# Substitutions in an antibody Fv against a CpXC domain-containing protein

The target is a CpXC domain-containing protein: MIPFENTWPYERIGQDVYVTSCPFCHAANVLLPLKLKDLSELREGVKKLLVFPCCRNKETLVDADQDYLLAGRPLRRYGKE

The starting Fv, numbered sequentially along each chain: VH: QVQLQESGPGLVKPSETLSLTCTVSGFSVSKSAWHWVRQAPGKGLEWLGVILSDGDTDYNTPFTSRLTISVDTSKNQFSLKLSSVTAADTAVYYCARNGDAVILHWGQGTLVTVSS VL: EIVLTQSPDFQSVTPKEKVTITCRASQSIDVFLHWYQQKPDQSPKLLIKHASTLLSGIPSRFSGSGSGTDFTLTINSLEAEDAATYYCQQDFTGLITFGQGTKLEIK

Predicted starting complex, target first:
Amino acid sequence: MIPFENTWPYERIGQDVYVTSCPFCHAANVLLPLKLKDLSELREGVKKLLVFPCCRNKETLVDADQDYLLAGRPLRRYGKE
Amino acid sequence: QVQLQESGPGLVKPSETLSLTCTVSGFSVSKSAWHWVRQAPGKGLEWLGVILSDGDTDYNTPFTSRLTISVDTSKNQFSLKLSSVTAADTAVYYCARNGDAVILHWGQGTLVTVSS
Amino acid sequence: EIVLTQSPDFQSVTPKEKVTITCRASQSIDVFLHWYQQKPDQSPKLLIKHASTLLSGIPSRFSGSGSGTDFTLTINSLEAEDAATYYCQQDFTGLITFGQGTKLEIK
């Protein structure tokens, strides 16, 4: 079971994969260093390290569905100062 | 507009620690990632590492044992320490901001010479 | 480590001619390739991001193309002020690398 906190929405525009907001720095419309083939490989169980170019934060992706990237740890961080 | 300025000693003796500070104005050091890049005289650009807004760091492989990048939020500065220097560490050192998903804003650079 | 190899290392060029500089990556980096210009005694200046996106304020004679492993910077009508060293840089992975540089001089 992947908790909702471990998910982040993405968009596809042509061959490009974007997030409308970075989960770490909140930059808008960030082009990710992922190809559509990477999404297919994630669905087949291949884990991939993603570096967010806007802030250089890293996250290991473990899966992807049609709407979300799925991480092994929470991407939604609350309660810290 | 974002401005970055490197400062520190221009001469460092072999085996000692090279220490530089980048003073940032026009942007909060706590809200971006910050790079150090160097360039030996007559040579190309070499990426050293980056410090993220949460304090995490990534260092280029040859420097993992000698390089420390840190942030001082109270002074709006970030710093580089490179230990055990040799003549091969003589270079112009640049600090830079990660903006618009690229290395965008660069300091003027400062020459550090490693010599007896 | 992703190695970026530029070609040529050095080129002497006549004004108003077309100049082409190439950058080859040791593995696919998609479009995560950026071009910098560095004039003598100056900091690098970003010209093009993501292979082909020209930054604001950069003359339209500059253009970039490519994806995957092979990338090209083109200056369509060289100006004297374009004498500089040009670097490609990738950030596809967490470790950032630069090409070795291409120095352009005016004949």

All structures and changes in binding described here come from computation, not measurement.

## CDR-H3 and CDR-L3

Step 1 makes the substitution VH A101N in CDR-H3, where the alanine rests against target Pro53. With this substitution, recognition of the target is predicted to deteriorate. The variant has no reliable pose, so its contacts are unknown, but asparagine may be too large for the space. The starting design remains the template.

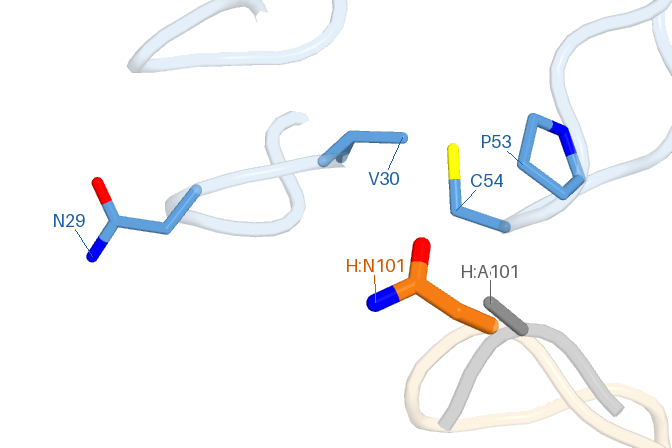
VH A101N is shown with the old side chain in gray, the new one in orange, and target Asn29, Val30, Pro53 and Cys54 in blue. The close-ups each come from a single predicted structure, whose polar contacts are dashed; only those that persist from model to model count as bonds in the text.

Step 2, VL F92Y, adds a hydroxyl to a CDR-L3 ring that lies against target Pro33. The binder is expected to hold the target about as tightly as before. Tyrosine keeps the proline contact, its hydroxyl apparently adds little, and the substitution is not kept.

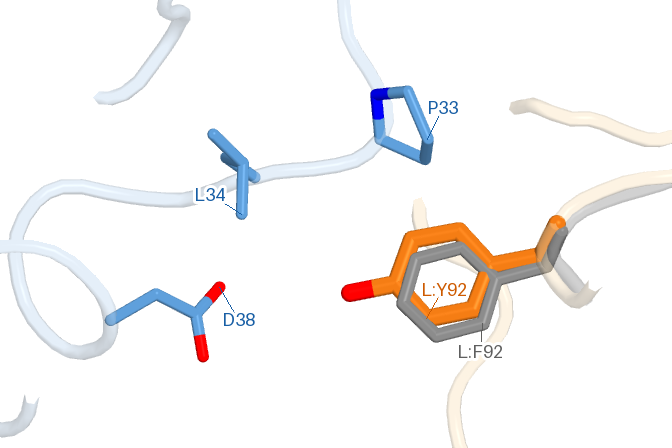
VL F92Y is shown with target Pro33, Leu34 and Asp38.

Step 3, VH N98Q, lengthens a CDR-H3 residue that hydrogen-bonds to the backbone of target Pro53 and Cys54 and touches Arg56. The modelled result is impaired binding. No dependable pose emerges, although the extra methylene plausibly moves the amide out of register with the target backbone. VH Asn98 stays.

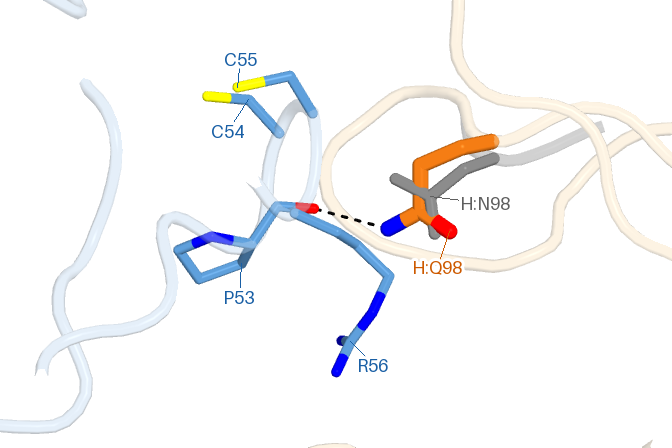
VH N98Q is shown with target Pro53, Cys54, Cys55 and Arg56.

Step 4, VL D91L, replaces the CDR-L3 aspartate that forms a salt bridge with target Arg56. Predicted affinity goes down, and the template is unchanged. The variant's placement is uncertain, but leucine cannot pair with a charge and may leave the arginine beside an unsuitable nonpolar surface.

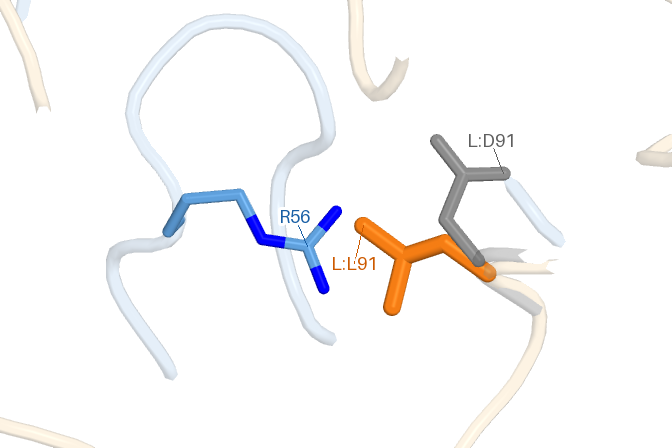
VL D91L, laid onto the template's pose, is shown with target Arg56.

Step 5, VL F92I, exchanges the ring on target Pro33 for a branched aliphatic side chain. With isoleucine in place, computed affinity roughly holds. The proline contact persists, as it does with tyrosine, suggesting that nonpolar surface matters here more than aromaticity. The template keeps phenylalanine.

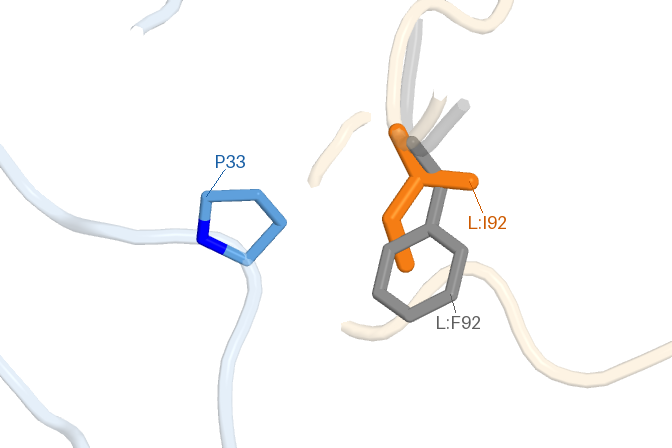
VL F92I is shown with target Pro33.

## CDR-H1 and CDR-H2

Step 6, VH L52F, enlarges a CDR-H2 leucine that sits against target Arg56 and Asn57. The substitution is expected to weaken the complex and is set aside. The rigid ring may fit poorly where leucine does fit, though there is no trustworthy pose to confirm this.

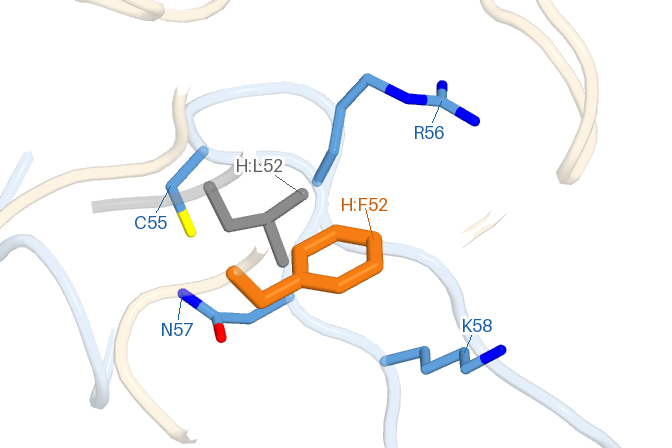
VH L52F is shown with target Cys55, Arg56, Asn57 and Lys58.

Step 7, VH A33L, alters a CDR-H1 alanine that also contacts target Arg56. Should leucine take its place, recognition is predicted to suffer. The new contacts cannot be assigned with confidence, but there may be room for little more than a methyl group beside the arginine. Alanine is retained.

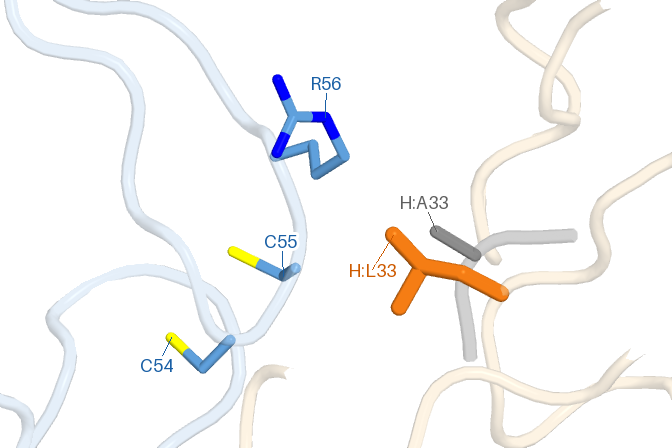
VH A33L is shown with target Cys54, Cys55 and Arg56.

Step 8, VH S53R, changes a CDR-H2 serine that has no persistent contact with the target. In the prediction, this leaves the binder holding the target less tightly, so serine stays. The pose is unresolved and contacts do not explain the loss; added bulk and positive charge are both possible causes.

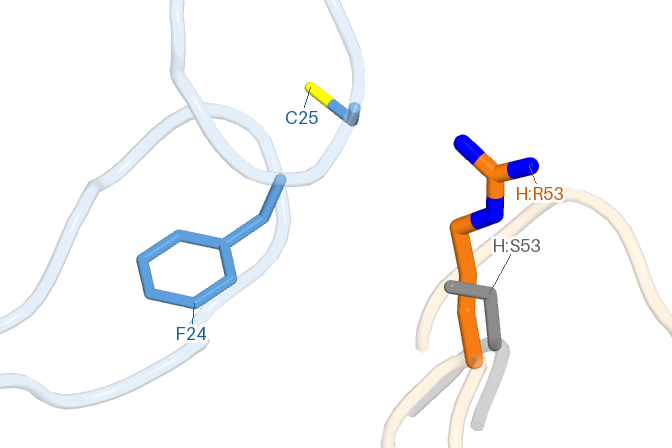
VH S53R is shown with target Phe24 and Cys25.

## Positions facing target Val51 to Lys58

Step 9, VL G94A, adds a methyl group to a CDR-L3 glycine that only grazes target Val51 and Arg56. The computed result is improved binding. Alanine brushes the same residues and also target Lys58. Such light contacts hardly explain the gain, which may instead reflect a less flexible loop. This variant becomes the template.

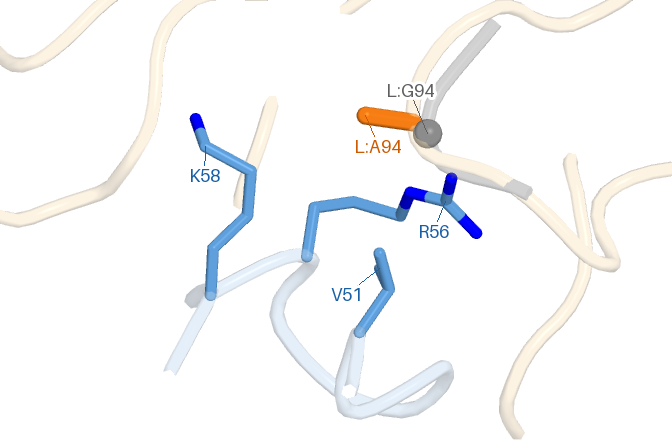
VL G94A is shown with target Val51, Arg56 and Lys58.

Step 10, VH A101S, adds a hydroxyl to the alanine resting on target Pro53. Predicted affinity goes up, and the substitution joins VL G94A in the template. Serine touches the same proline with no new hydrogen bond evident, so the contacts leave the gain unexplained. A polar group may suit this site provided it is more compact than asparagine.

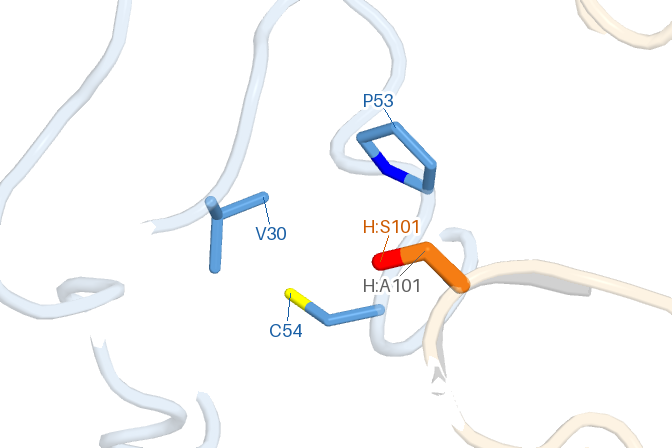
VH A101S is shown with target Val30, Pro53 and Cys54.

## CDR-L1

Step 11, VL F32N, replaces a ring that spans target Leu31, Leu32 and Pro33. With asparagine in the binder, modelled affinity falls sharply. Of the three contacts, only the one with proline survives. A short polar amide probably cannot cover this hydrophobic stretch, and the template keeps VL Phe32.

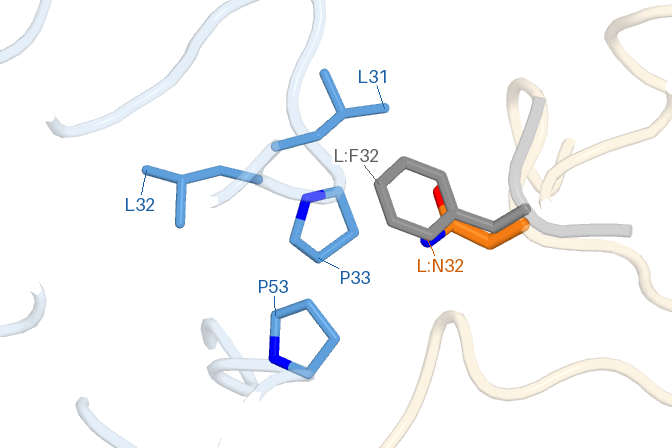
VL F32N is shown with target Leu31, Leu32, Pro33 and Pro53.

Step 12, VL D30G, removes an aspartate that touches target Lys35 but also lies near the like charge of target Asp38. The substitution is expected to strengthen the complex greatly. Glycine makes no lasting contact itself, but VL Phe92 now reaches target Leu34 and Lys35, while the backbone hydrogen bond from VL Thr93 to target Arg56 is lost. Relief of charge repulsion is a likely reason for the gain, perhaps helped by a closer fit of CDR-L3. VL D30G is carried forward.

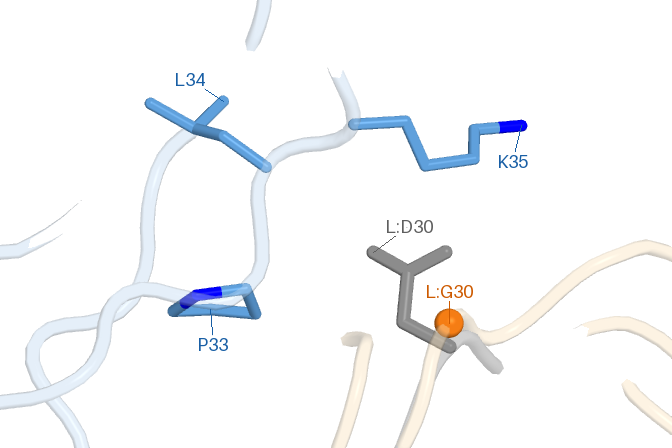
VL D30G is shown with target Pro33, Leu34 and Lys35.

## CDR-H3 at target Pro53 and Cys54

Step 13, VH S101F, puts an aromatic ring in place of the serine on target Pro53. Recognition is predicted to deteriorate severely. Phenylalanine touches target Ala27, Pro53 and Cys54, VH Asp56 gains a salt bridge with target Lys58, and VL Thr93 regains its hydrogen bond. However, VH Asn98 loses its bond to the backbone of target Cys54. The ring probably displaces CDR-H3 at a cost that the added contacts cannot repay, and serine stays.

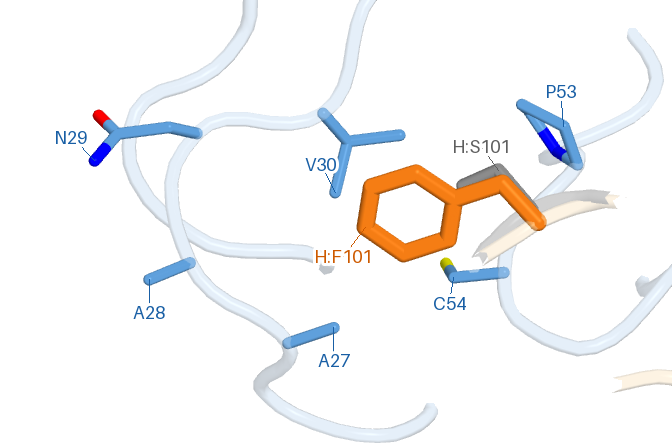
VH S101F is shown with target Ala27 to Val30, Pro53 and Cys54.

Step 14, VH N98Y, replaces the amide that bonds to the backbone of target Pro53 and Cys54 and lies against Arg56. The binder is expected to hold the target far less tightly, and the variant is dropped. It has no well-defined pose, but a bulky phenol is unlikely to reproduce the bonding geometry of asparagine.

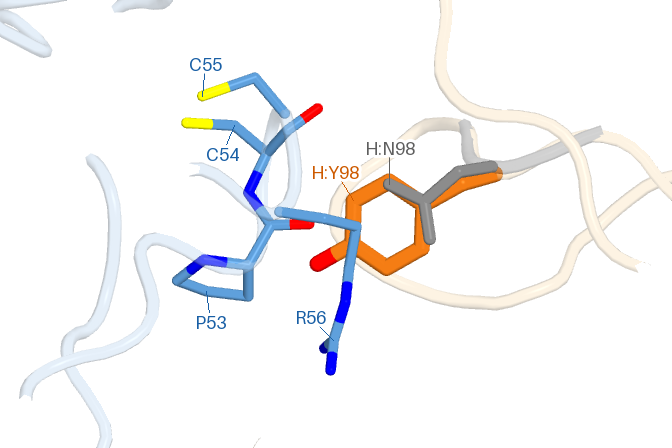
VH N98Y, laid onto the template's pose, is shown with target Pro53 to Arg56.

Step 15, VH S101Y, substitutes tyrosine for the serine beside target Pro53. The modelled result is heavily impaired binding. Tyrosine hydrogen-bonds to the backbone of target Ala28 and contacts Pro53 and Cys54. Salt bridges absent from the template link VH Asp56 to target Lys58 and VL Asp91 to target Arg56, and VL Phe32 reaches target Pro53. Against this, VH Asn98 again loses target Cys54, VL His50 loses target Leu31, and VL Phe92 loses target Leu34. Bulk again appears to disturb the surrounding fit, and the template stands.

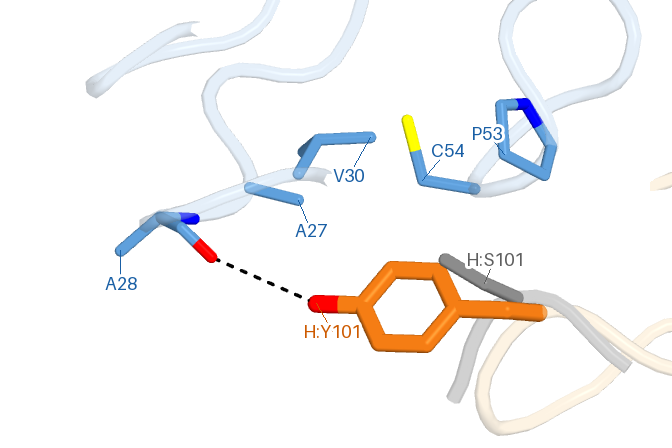
VH S101Y is shown with target Ala27, Ala28, Val30, Pro53 and Cys54.

Step 16, VH N98H, puts an imidazole where asparagine bonds to the backbone of target Pro53 and Cys54. Predicted affinity goes down. Histidine keeps the bond to target Pro53 and the contact with Arg56, but not the bond to Cys54. VL Thr93 and Ala94 gain backbone hydrogen bonds to target Arg56, and VL Phe32 meets target Pro53. Meanwhile, VH Ala33, VL His50 and VL Phe92 part from target Arg56, Leu31 and Leu34, respectively. Histidine seems only a partial mimic of asparagine, which is retained.

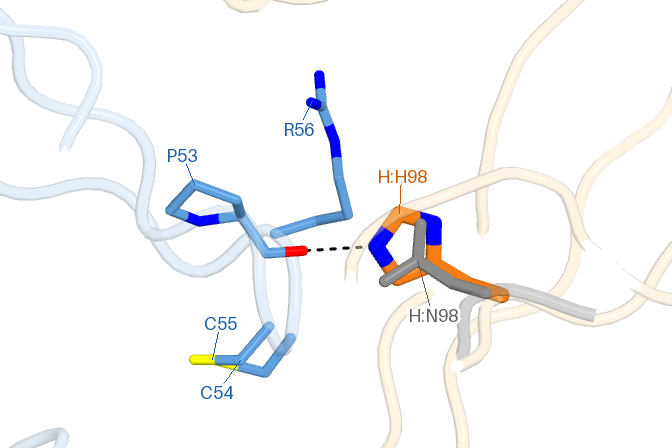
VH N98H is shown with target Pro53, Cys54, Cys55 and Arg56.

Step 17, VH S101R, swaps the serine on target Pro53 for a long, positively charged side chain. With arginine in place, computed affinity falls steeply. It bonds to the backbone of target Ala28 and Asn29 and lies against Val30 and Cys54. VL Phe32 gains target Pro53 and VL Thr93 bonds to target Arg56, but VL His50 leaves target Leu31. As with both aromatic replacements, VH Asn98 loses its bond to target Cys54, which points to size as the shared problem. Serine remains.

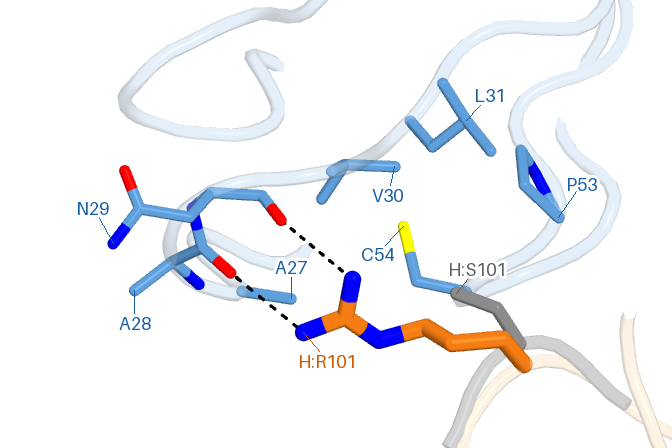
VH S101R is shown with target Ala27 to Leu31, Pro53 and Cys54.

## CDR-H2 at target Lys58

Step 18, VH D58P, replaces an aspartate that lies against target Lys58 and forms a salt bridge with it. The substitution is expected to weaken the complex greatly and is not adopted. Proline makes no stable contact with the target, the binder shifts position, and VL Phe92 loses target Leu34. The missing charge pair probably contributes, and proline may also distort the local backbone.

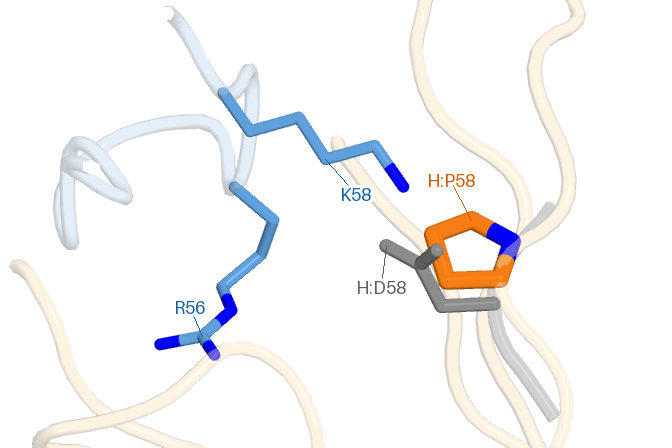
VH D58P is shown with target Arg56 and Lys58.

## The whole interface

The best design of the series combines VH A101S with VL D30G and G94A, and is predicted to bind far better than the starting Fv.

Its sequence: VH: QVQLQESGPGLVKPSETLSLTCTVSGFSVSKSAWHWVRQAPGKGLEWLGVILSDGDTDYNTPFTSRLTISVDTSKNQFSLKLSSVTAADTAVYYCARNGDSVILHWGQGTLVTVSS VL: EIVLTQSPDFQSVTPKEKVTITCRASQSIGVFLHWYQQKPDQSPKLLIKHASTLLSGIPSRFSGSGSGTDFTLTINSLEAEDAATYYCQQDFTALITFGQGTKLEIK

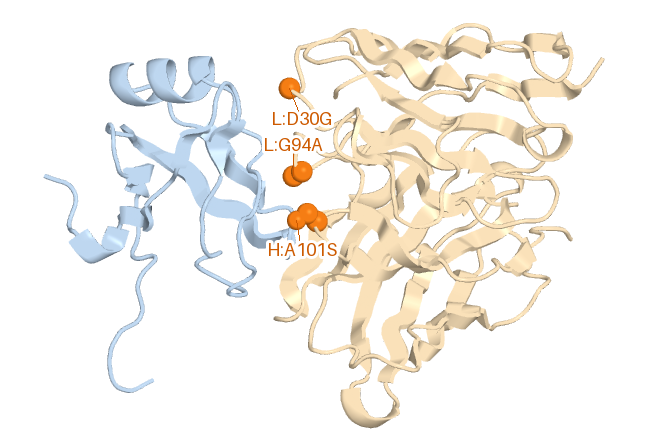
The final complex is shown with the target in pale blue, the binder in pale orange and the side chains that differ from the start as orange spheres.

The confidently modelled final interface rests on two stretches of the target. Along target Pro53 to Lys58, the predictions favor closely fitted polar groups: asparagine at VH 98 for the backbone of target Pro53 and Cys54, serine at VH 101, and aspartate at VH 58 opposite target Lys58. VH Ala33, VH Leu52 and VL Ile96 lie against target Arg56, and the first two fare better than their larger replacements. Aspartate is preferred to leucine at VL 91, although its starting salt bridge is not evident in the final model. Alanine is preferred to glycine at VL 94.

Along target Leu31 to Lys35, the predictions favor hydrophobic cover, with phenylalanine at VL 32 and VL His50 also resting on target Leu31. VL 92 accepts phenylalanine, tyrosine or isoleucine about equally, at least in the starting design. At VL 30, glycine is strongly favored over aspartate.

The predictions argue against negative charge near target Asp38, arginine at VH 53, proline at VH 58, and larger side chains at VH 33, 52, 98 and 101. Extra contacts do not improve modelled binding in any variant where they come at the expense of the hydrogen bond from VH 98 to the backbone of target Cys54.